An antibody Fv against a phage tail tube assembly chaperone: residue-by-residue swaps at a charged helical site

We began with the chemical problem. The target was the tail tube assembly chaperone of a Limosilactobacillus phage, one of the proteins that help long-tailed phages build their tails. The site was helical and crowded with charge: Lys29, Glu33, Glu104, Glu106, Lys107 and Glu110 put both signs side by side. Among them lay a greasy patch of Phe21, Met25 and Leu26, and past the last helix came a loop from Asp111 to Lys114. A binder had to pair with the charges, cover the patch, and avoid burying a charge without a partner.

Everything we discuss, structures and effects alike, was computed from predicted complexes, and nothing was measured.

Target sequence: MEIYVKLFDKKFNVNVTNKVFRETMLAQKAFAEMNNTAGKSDAEIFDTSIAANKQAVNYLKDTLKLTKKQTDALDNMDFDETMSTANYVCYRAMGMSDEQIEAEKEKVAEDPKK

Starting antibody, heavy and light variable domains: VH: QVKLVQSGAEVKKPGASVKVSCKASGYTFTKYDMAWVRQAPGQGLEWIGEIDPKSGKTNYAQKFQGRATMTADTSTSTVYMELSSLRSEDTAVYYCARVNSQINALDVWGQGTTVTVSS VL: DIQMTQSPSSLSASVGDRVTITCQASQDIVENLNWYQQKPGKAPKLLIYYADLLQSGVPSRFSGSGSGTDYTFTISSLQPEDIATYYCQQMLFRPHTFGGGTKVEIK

A model of the two together, with the target as the first chain:
């Protein structure tokens, strides 16, 4: 399948093999753990965020078949944008359309604090 | 105080239909899908299906396709599950449960609605 | 449909015992497995999600493990309030099937 990735302003050809599917599911687990902060200490929250970010970077590298230049560029990119991009690629690899992804993002988004 | 409150017990004859309601409170209704699960007396849990309350999109287990109908009313934060052509084996407790897509689990459950189908 | 085979169907143990329940999926569910506790006359309660992640407010004596098709739920030291039926559930593929349940009783 062809996926437009805004972070790189580029289209990538993604072949959803069994390996990519399993990696997609495990990335989703890592994001769930990071996002569920109830009962965790500050140290635990930091550790799970670091692990989830590492998982997101590796997932993007492997799934999009990033060049070394593109992979190195990730080190200088925004944390939240990187995580959002990884989640987007996960949803596309699961077969979701952009419309379905927008609906799902509304389910996970919290109201802004004022 | 996320809460799911279901309608009361029902007694039905074979061939009739039943419609169970599930009223949500304490969270943004349209952000979570709702699943329906039943439990026959002395038996395990059986997944019936789910509804996205914003779009009305449903997914049913094959066993219930054509007999179960789920709807949502966003103005009252209420989900409905209707089961038609009732048989004695449809006697069960029917639960609604909130789907938390962030953790991929049923994280809040209604109290259950007993449906008895007797001849 | 994915079949979820849960073992044992029932068990009886003493307070303080370690209790182990297993759940086997008919195909790889990639840790998309939940554990629920149902006390008599009550609705089920989520204990564990994603095979090994503990839900908020759940005591630390409850744990899960596993990957692929084989998953385990453990109560490290059984308490009187843990008398319940426990269910696994996969949520990777629809229908989101449950295991047959394990009834846990005190000797």
């Amino acid at each position: 399948m062809e996926i437009y990735v805004k972070l790189f302003d580029k289209k990538f050809n993604v072949n959803v093999t069994n390996k990519v599917f399993r990696e997609t599911m495990l990335a989703q687990k890592a994001f769930a753990e990071m996002n569920n902060t109830a009962g965790k200490s500050d140290a635990e929250i930091f550790d799970t965020s670091i692990a989830a970010n590492k998982q997101a970077v590796n997932y993007l590298k492997d799934t999009l078949k990033l060049t070394k230049k593109q992979t190195d560029a990730l080190d200088n990119m925004d944390f939240d944008e990187t995580m959002s991009t990884a989640n987007y690629v996960c949803y596309r690899a699961m077969g979701m359309s952009d419309e379905q992804i927008e609906a799902e993002k509304e389910k996970v988004a919290e109201d802004p604090k004022k | 105080q996320v809460k799911l409150v279901q309608s009361g017990a029902e007694v039905k004859k074979p061939g009739a239909s039943v419609k169970v309601s599930c009223k949500a409170s304490g969270y943004t209704f349209t952000k979570y899908d709702m699943a329906w699960v039943r439990q026959a007396p002395g038996q395990g849990l059986e997944w019936i299906g789910e509804i996205d309350p914003k779009s009305g999109k449903t997914n049913y287990a094959q066993k219930f396709q054509g007999r179960a109908t789920m709807t949502a009313d966003t103005s009252t934060s209420t989900v409905y599950m209707e089961l038609s052509s009732l048989r004695s084996e449809d006697t069960a407790v029917y639960y609604c449960a909130r789907v938390n897509s962030q953790i991929n689990a049923l994280d809040v459950w209604g109290q259950g609605t007993t449906v008895t189908v007797s001849s | 449909d994915i079949q979820m085979t849960q073992s044992p169907s029932s068990l009886s143990a003493s307070v303080g015992d370690r209790v182990t329940i297993t759940c086997q999926a008919s195909q790889d569910i990639v840790e998309n497995l939940n554990w629920y506790q149902q006390k008599p006359g009550k609705a089920p309660k989520l204990l564990i999600y994603y095979a090994d992640l503990l839900q908020s407010g759940v005591p630390s004596r409850f744990s899960g493990s596993g990957s692929g098709t084989d998953y385990t739920f453990t109560i490290s030291s059984l308490q009187p309030e843990d008398i319940a039926t426990y269910y696994c559930q996969q949520m990777l593929f629809r229908p989101h099937t449950f295991g047959g349940g394990t009834k846990v009783e005190i000797k």

Residues were numbered sequentially along each chain. In the starting model, the light chain sat mostly over Phe21 to Asn36 and the heavy chain mostly over Glu104 to Ala109. This design was our first baseline. Each candidate changed the current baseline and replaced it only if the prediction improved.

The first candidate was heavy-chain Asp33Glu + light-chain Phe93Leu. Asp33 formed a salt bridge with target Lys107, and Phe93 lay against target Phe21. Glutamate kept the charge on a longer side chain, while leucine stayed greasy but lost the ring. The predicted effect was strongly negative, and the baseline stood. The model no longer placed the complex reliably, so new contacts could not be read. Losing the aromatic ring beside Phe21 may have contributed, but the two swaps were not separated.

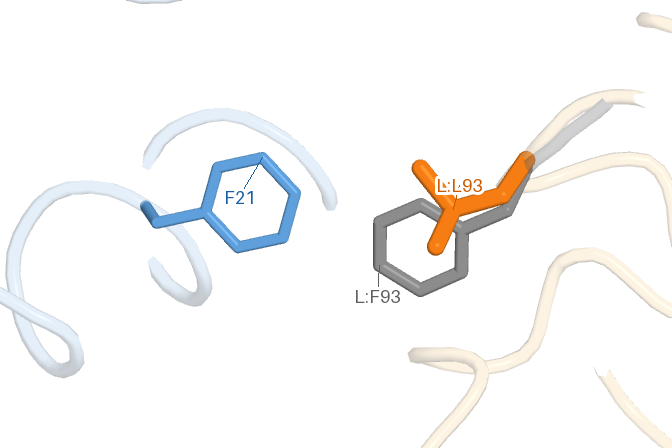
Light-chain Phe93Leu near target Phe21, with the variant laid onto the earlier design's pose; old side chain gray, new one orange, target residue blue. The close-ups each come from a single predicted structure, whose polar contacts are dashed; the text goes by what most predictions agree on, which may be fewer bonds.

Next came light-chain Tyr49Phe + Ser56Tyr. Tyr49 touched target Asn36 and hydrogen-bonded to it; Ser56 only grazed target Ala38. One swap removed a hydroxyl, and the other added a large aromatic side chain. Here the predicted effect was positive, and both swaps entered the baseline. Phe49 still rested on Asn36 without the hydrogen bond, Tyr56 now covered Ala38 and Gly39, and heavy-chain Tyr32 picked up target Ala109. The larger side chain at 56 probably helped by covering more of the loop.

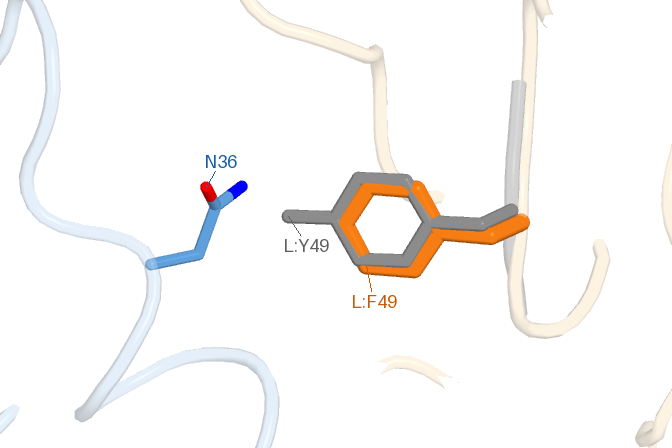
Light-chain Tyr49Phe beside target Asn36.

The third candidate combined heavy-chain Tyr32His + Lys57Thr with light-chain Pro95Leu. Tyr32 lay against target Ala109, while Lys57 and Pro95 had no lasting contact with the target. The effect was predicted to be negative, so none of the three was kept. His32 merely skimmed target Asp111, and the other two positions remained out of contact. The smaller histidine ring may have given up useful surface, though the companion swaps could also have mattered.

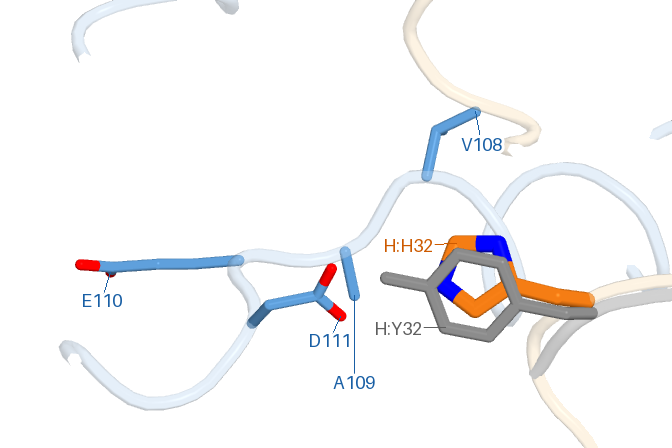
Heavy-chain Tyr32His near target Val108, Ala109, Glu110 and Asp111.

We then turned to two neighbors, with light-chain Phe49His + Tyr50Phe. Phe49 rested on target Asn36. Tyr50 covered target Lys29 and Ala32, and its own backbone hydrogen-bonded to Lys29. The first swap brought in a more polar ring; the second removed only a hydroxyl. A strongly negative effect was predicted, and the baseline was unchanged. With no dependable pose, the contacts could not say which swap was responsible. Either the polar histidine or the missing hydroxyl may have hurt.

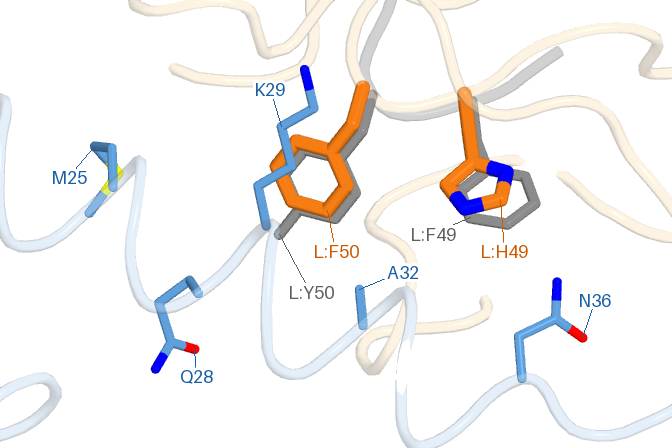
Light-chain Tyr50Phe and Phe49His near target Met25, Gln28, Lys29, Ala32 and Asn36.

The next candidate rewrote part of one loop: heavy-chain Ile103Arg + Asn104Asp + Ala105Tyr. Only Ile103 came near the target, brushing Ala32. The swaps introduced a positive charge, a negative charge and a bulky ring. The predicted effect was again strongly negative, and all three were dropped. The model gave no trustworthy placement. So much new charge and bulk in a short stretch may have disturbed the loop, but no single swap can be blamed.

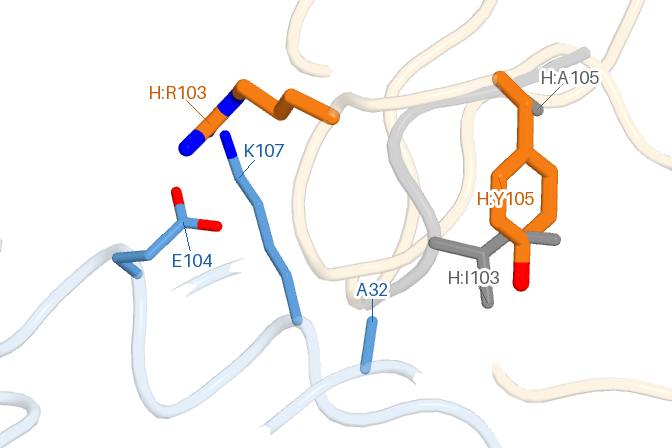
Heavy-chain Ile103Arg and Ala105Tyr near target Ala32, Glu104 and Lys107, with the variant laid onto the earlier design's pose.

Back at the greasy patch, we considered light-chain Val30Leu + Phe93Arg. Val30 touched target Arg22, Met25 and Leu26, and Phe93 sat on Phe21. One swap slightly enlarged a nonpolar side chain, and the other exchanged an aromatic ring for a charge. On prediction, the effect was negative, and the baseline held. Leu30 reached Phe21, Arg22 and Met25, but Arg93 found no stable partner, and light-chain Leu92 let go of Met25. A charged arginine was probably a poor replacement for a ring against Phe21.

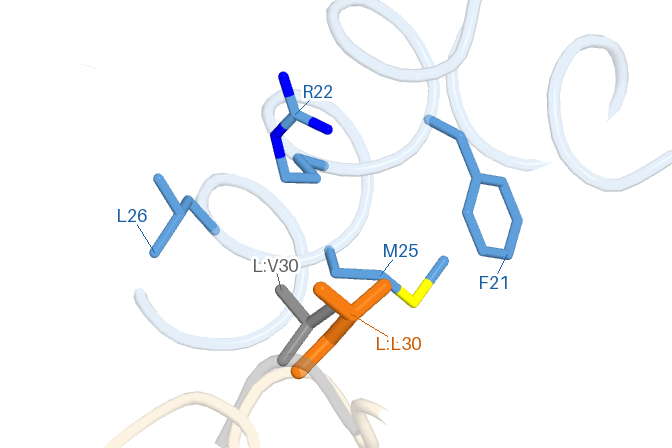
Light-chain Val30Leu near target Phe21, Arg22, Met25 and Leu26.

The following candidate was heavy-chain Asp52Tyr + Ile103Arg with light-chain Asn32Trp. Asp52 formed a salt bridge with target Lys107, Ile103 brushed Ala32, and Asn32 was only in marginal reach of Met25. So a charge pair was given up, Ile103Arg returned in different company, and a small polar residue became the largest aromatic one. The predicted effect was positive, and all three swaps were carried forward. Tyr52 lay against Lys107, and Arg103 just reached Asn36. Trp32 covered Met25 and Gln28, and its side chain hydrogen-bonded to the backbone of Met25. The tryptophan's broad nonpolar surface probably suited Met25, although the three contributions were not isolated.

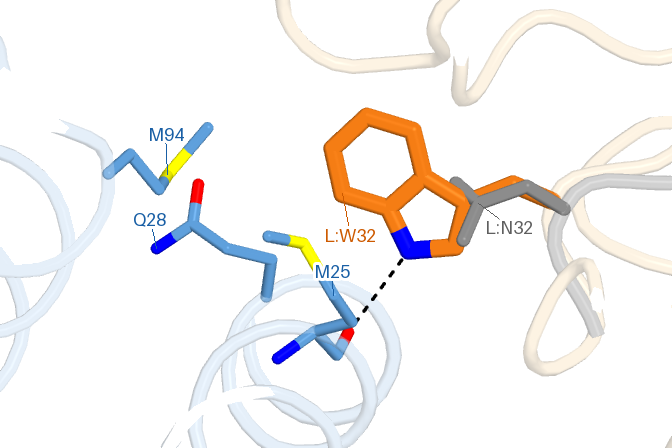
Light-chain Asn32Trp near target Met25, Gln28 and Met94.

On that new baseline we placed heavy-chain Gly56Gln + Val99Leu and light-chain Glu31Asp. Gly56 and Val99 had no sustained target contact. Glu31 touched Leu26 and made a salt bridge with Lys29, so this swap kept the charge and shortened its reach. Once more the predicted effect was positive, and the baseline took up all three. Asp31 kept both interactions and lay more fully against Lys29. Gln56 and Leu99 stayed clear of the target, and heavy-chain Ser101 lost a hydrogen bond to Glu104. The retained negative charge beside Lys29 is a plausible factor, but the contacts don't fully explain the gain.

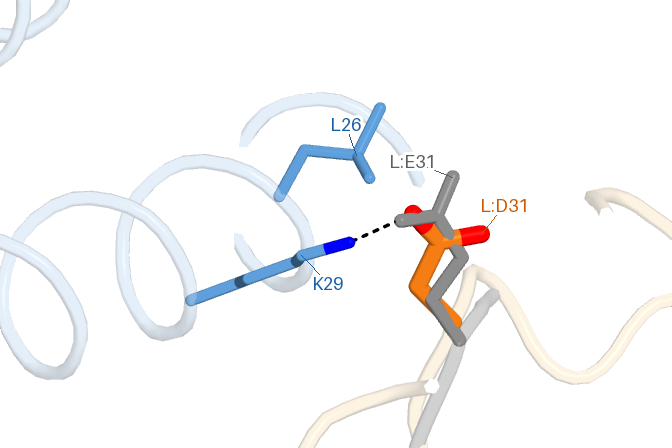
Light-chain Glu31Asp near target Leu26 and Lys29.

Heavy-chain Lys31Gln + light-chain Asp28Gln then removed one charge from each chain. Lys31 was lightly in touch with target Glu106, Lys107 and Ala109, and Asp28 was at the edge of Arg22. The prediction was negative, and the baseline stayed put. Yet Gln31 gained contacts with Glu106 and Val108, and its side chain hydrogen-bonded to the backbone of Glu106. Heavy-chain Tyr32 also gained contacts at Val108 and Ala109, while Gln102 lost Val108. Contact gains alone would not have forecast this result; the loss of charges opposite Glu106 and Arg22 may have outweighed them.

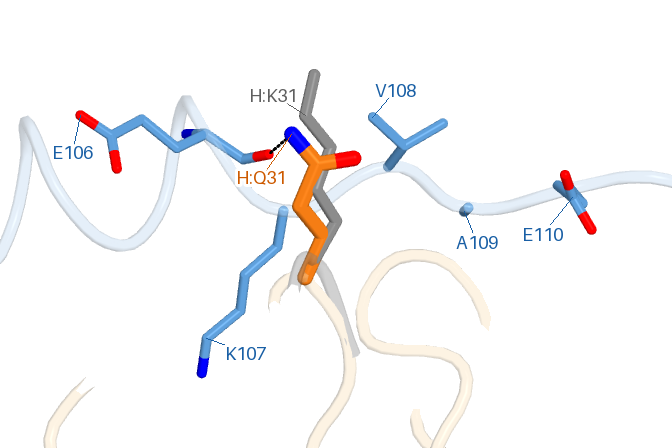
Heavy-chain Lys31Gln near target Glu106, Lys107, Val108, Ala109 and Glu110.

Three positions changed in the next candidate: heavy-chain Gln102Arg with light-chain Trp32Arg + Leu92Phe. Gln102 touched Val108. Trp32 held Met25 and Gln28 and hydrogen-bonded to the backbone of Met25, while Leu92 lay on Phe21 and Met25. The predicted effect was strongly negative, and the earlier residues were retained. Arg102 moved to Asn35. Arg32 kept the hydrogen bond and Met25 but lost Gln28, and Phe92 kept both of its partners. Nearby, light-chain Phe93 came away from Phe21. Replacing the tryptophan's aromatic surface with a charge may have weakened the patch, but the bundle leaves that open.

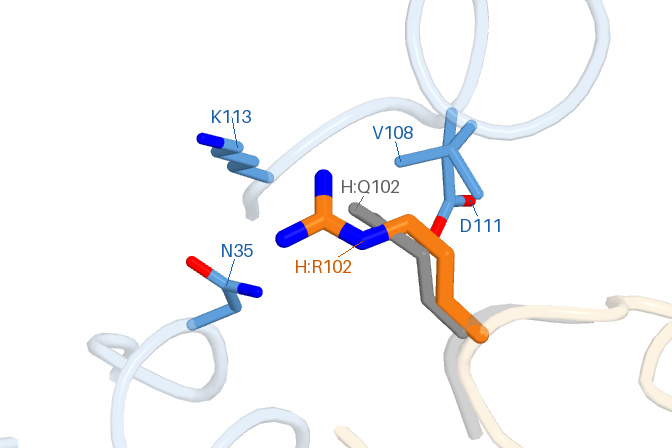
Heavy-chain Gln102Arg near target Asn35, Val108, Asp111 and Lys113.

Heavy-chain Ser101Leu + light-chain Asp28Gln followed. Ser101 was loosely placed by Glu104, Lys107 and Val108, and Asp28 again grazed Arg22. Leucine added greasy bulk in a charged neighborhood. The effect was predicted to be strongly negative, so the baseline did not move. Leu101 lay against Lys107, Gln28 still grazed Arg22, and heavy-chain Lys31 and Tyr32 gained hydrogen bonds at Val108. Gln102 lost its contact there. The contacts do not account for so large a drop; a nonpolar side chain among charges is one possible reason.

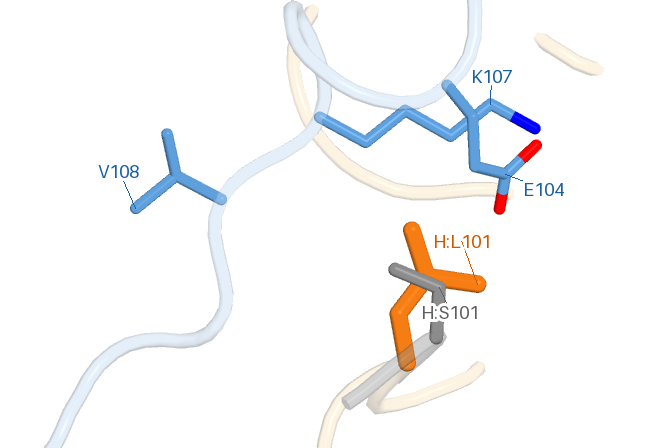
Heavy-chain Ser101Leu near target Glu104, Lys107 and Val108.

Light-chain Tyr50Val + Leu53Val trimmed two neighbors at once. Tyr50 covered Lys29 and Ala32, with its backbone hydrogen-bonded to Lys29, and Leu53 lay against Glu33. A strongly negative effect was predicted, and neither valine was adopted. Val50 hardly met Lys29, Val53 turned to Asn36, and the whole pose shifted. Heavy-chain Lys31 gained a salt bridge with Glu106, but Asp33 and Tyr52 lost Lys107, and Lys54 lost its salt bridge with Glu106. The smaller side chains probably covered too little of the helix to hold the original placement.

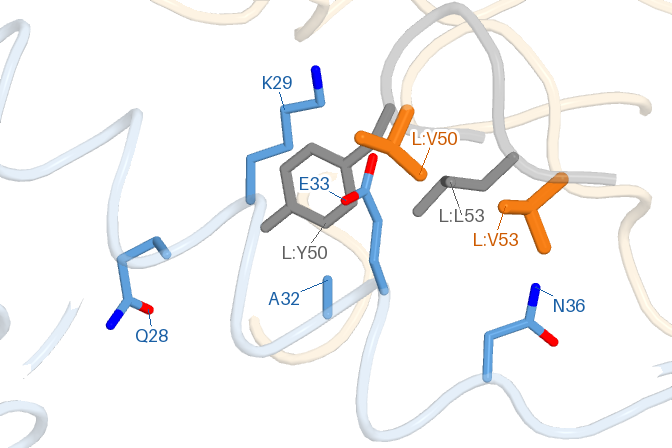
Light-chain Tyr50Val and Leu53Val near target Gln28, Lys29, Ala32, Glu33 and Asn36.

We next examined heavy-chain Tyr27Thr + Asn100Ala. Neither old residue had a lasting contact with the target, and both swaps made the side chain smaller. The predicted effect was positive, and the pair joined the baseline. Thr27 still stood apart, and Ala100 lightly met Asp111. The larger changes were nearby: heavy-chain Thr28 and Tyr32 both reached Glu110, and the Tyr32 side chain hydrogen-bonded to its backbone. Those added contacts may underlie the gain, although how the two swaps brought them about is unclear.

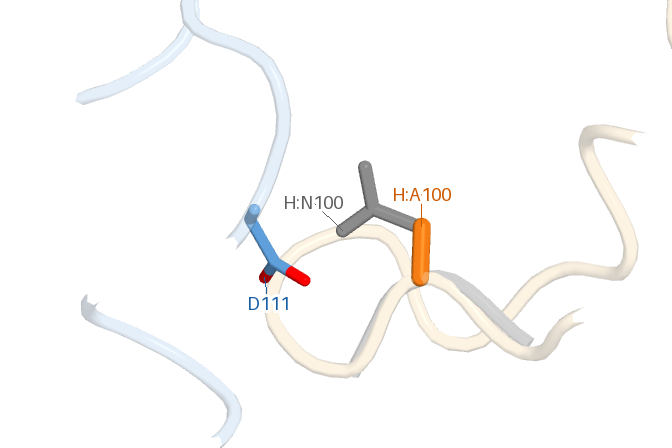
Heavy-chain Asn100Ala near target Asp111.

With that baseline in place, the next candidate was heavy-chain Ser101Ala with light-chain Asp31Gly + Leu53Gln. Ser101 now touched Lys107, and its backbone hydrogen-bonded to Asp111. Asp31 met Leu26 and Lys29 and formed a salt bridge with Lys29; Leu53 lay on Glu33. The predicted effect was strongly negative, and all three swaps were set aside. No reliable pose emerged to compare. Glycine could not supply the negative charge opposite Lys29, which may have mattered, but the candidate did not isolate it.

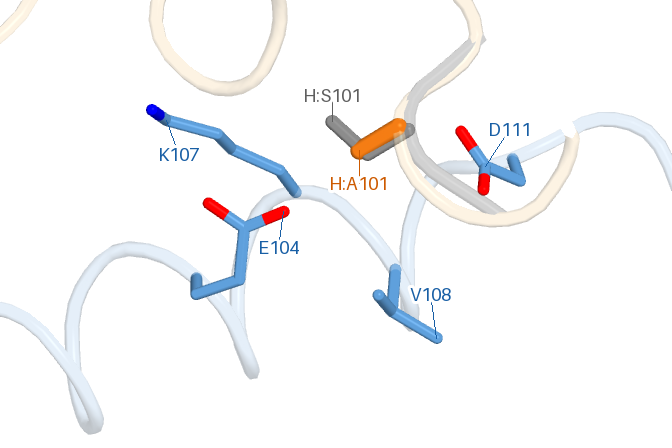
Heavy-chain Ser101Ala near target Glu104, Lys107, Val108 and Asp111, with the variant laid onto the earlier design's pose.

Then came heavy-chain Tyr52Met + light-chain Tyr50Asn, which removed an aromatic ring from each chain. Tyr52 lay on Lys107; Tyr50 covered Lys29 and Ala32 and held Lys29 through its backbone. The prediction was strongly negative, leaving the baseline intact. Met52 only skimmed Gln100. Asn50 kept the backbone hydrogen bond and Lys29 but lost Ala32, and the pose shifted. Heavy-chain Lys31 gained contacts with Glu106 and Lys107, while Tyr32 and Ser101 lost hydrogen bonds. The loss of aromatic surface probably hurt, though its cost at each position remains unknown.

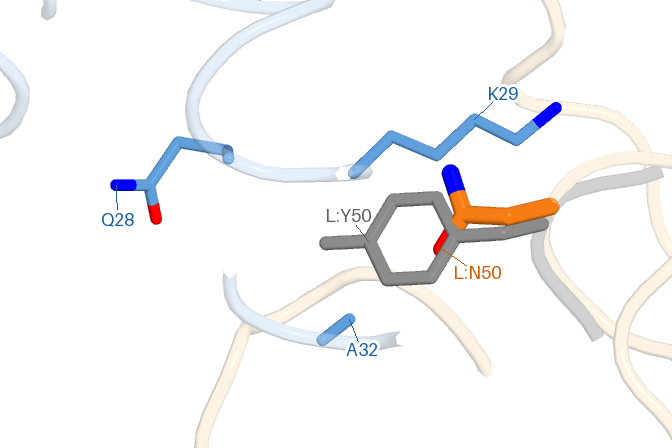
Light-chain Tyr50Asn near target Gln28, Lys29 and Ala32.

The last candidate was heavy-chain Tyr32Gly + Ala100Val with light-chain Leu53Ile. Tyr32 touched Glu110 and hydrogen-bonded to its backbone, Ala100 lightly met Asp111, and Leu53 lay on Glu33. The predicted effect was negative, and the baseline was kept. Gly32 scarcely met Lys107, Val100 moved to Ala109, and Ile53 touched both Lys29 and Glu33. Thr27 and Arg98 gained hydrogen bonds at Glu110, but Lys31 lost its contact there and Ser101 lost its backbone bond to Asp111. Glycine has no side chain to replace what Tyr32 offered, a likely part of the loss.

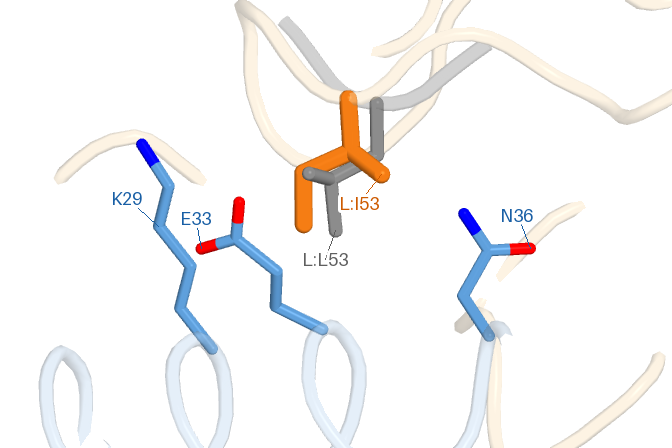
Light-chain Leu53Ile near target Lys29, Glu33 and Asn36.

The overall best was therefore the candidate that introduced Tyr27Thr + Asn100Ala. Relative to the start it carried heavy-chain Tyr27Thr, Asp52Tyr, Gly56Gln, Val99Leu, Asn100Ala and Ile103Arg, and light-chain Glu31Asp, Asn32Trp, Tyr49Phe and Ser56Tyr. Its predicted improvement over the start was large, and its modelled interface was confident. Whether it binds is unknown.

Final antibody, heavy and light variable domains: VH: QVKLVQSGAEVKKPGASVKVSCKASGTTFTKYDMAWVRQAPGQGLEWIGEIYPKSQKTNYAQKFQGRATMTADTSTSTVYMELSSLRSEDTAVYYCARLASQRNALDVWGQGTTVTVSS VL: DIQMTQSPSSLSASVGDRVTITCQASQDIVDWLNWYQQKPGKAPKLLIFYADLLQYGVPSRFSGSGSGTDYTFTISSLQPEDIATYYCQQMLFRPHTFGGGTKVEIK

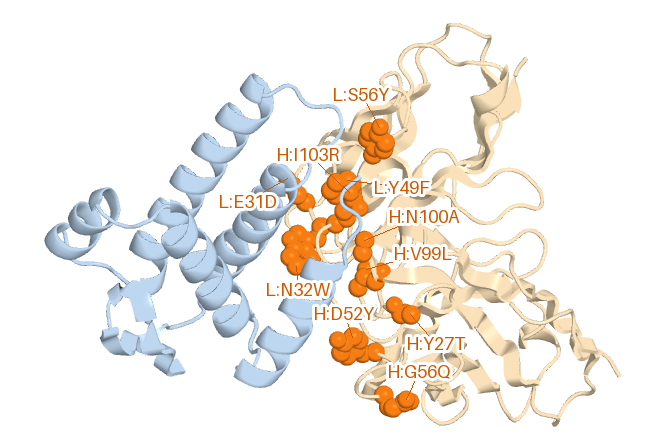
The whole final complex, target pale blue and binder pale orange, with side chains that differ from the start shown as orange spheres.

What did this target want? Over Phe21, Met25 and Leu26, the predictions favored nonpolar and aromatic light-chain residues: Val30, Trp32, Leu92 and Phe93. Both replacements of Phe93, leucine and arginine, came in candidates with negative predictions. Beside Lys29, they favored an acid at light-chain 31, with Asp52 as a second, untested charge partner. Tyr50 deserved caution: phenylalanine, valine and asparagine all appeared in strongly negative candidates, even though asparagine kept the backbone hydrogen bond. Leu53 also looked best left alone, as valine, glutamine and isoleucine all came in negative company. Phe49 and Tyr56 suited the Asn36 to Gly39 loop.

On the heavy chain, the predictions favored Asp33 and an aromatic Tyr52 at Lys107, Lys54 opposite Glu106, and Tyr32 near Glu110. Small, polar Ser101 was preferred over leucine or alanine, though never in isolation. Arg103 fared badly in one combination and well in another, so its setting mattered. The main things to avoid were charges in place of aromatics on the greasy patch, trimmed side chains at light-chain 50, and lost charges opposite Lys29 or Glu106. Nearly all these lessons came from combined swaps, so single swaps would be the natural next test.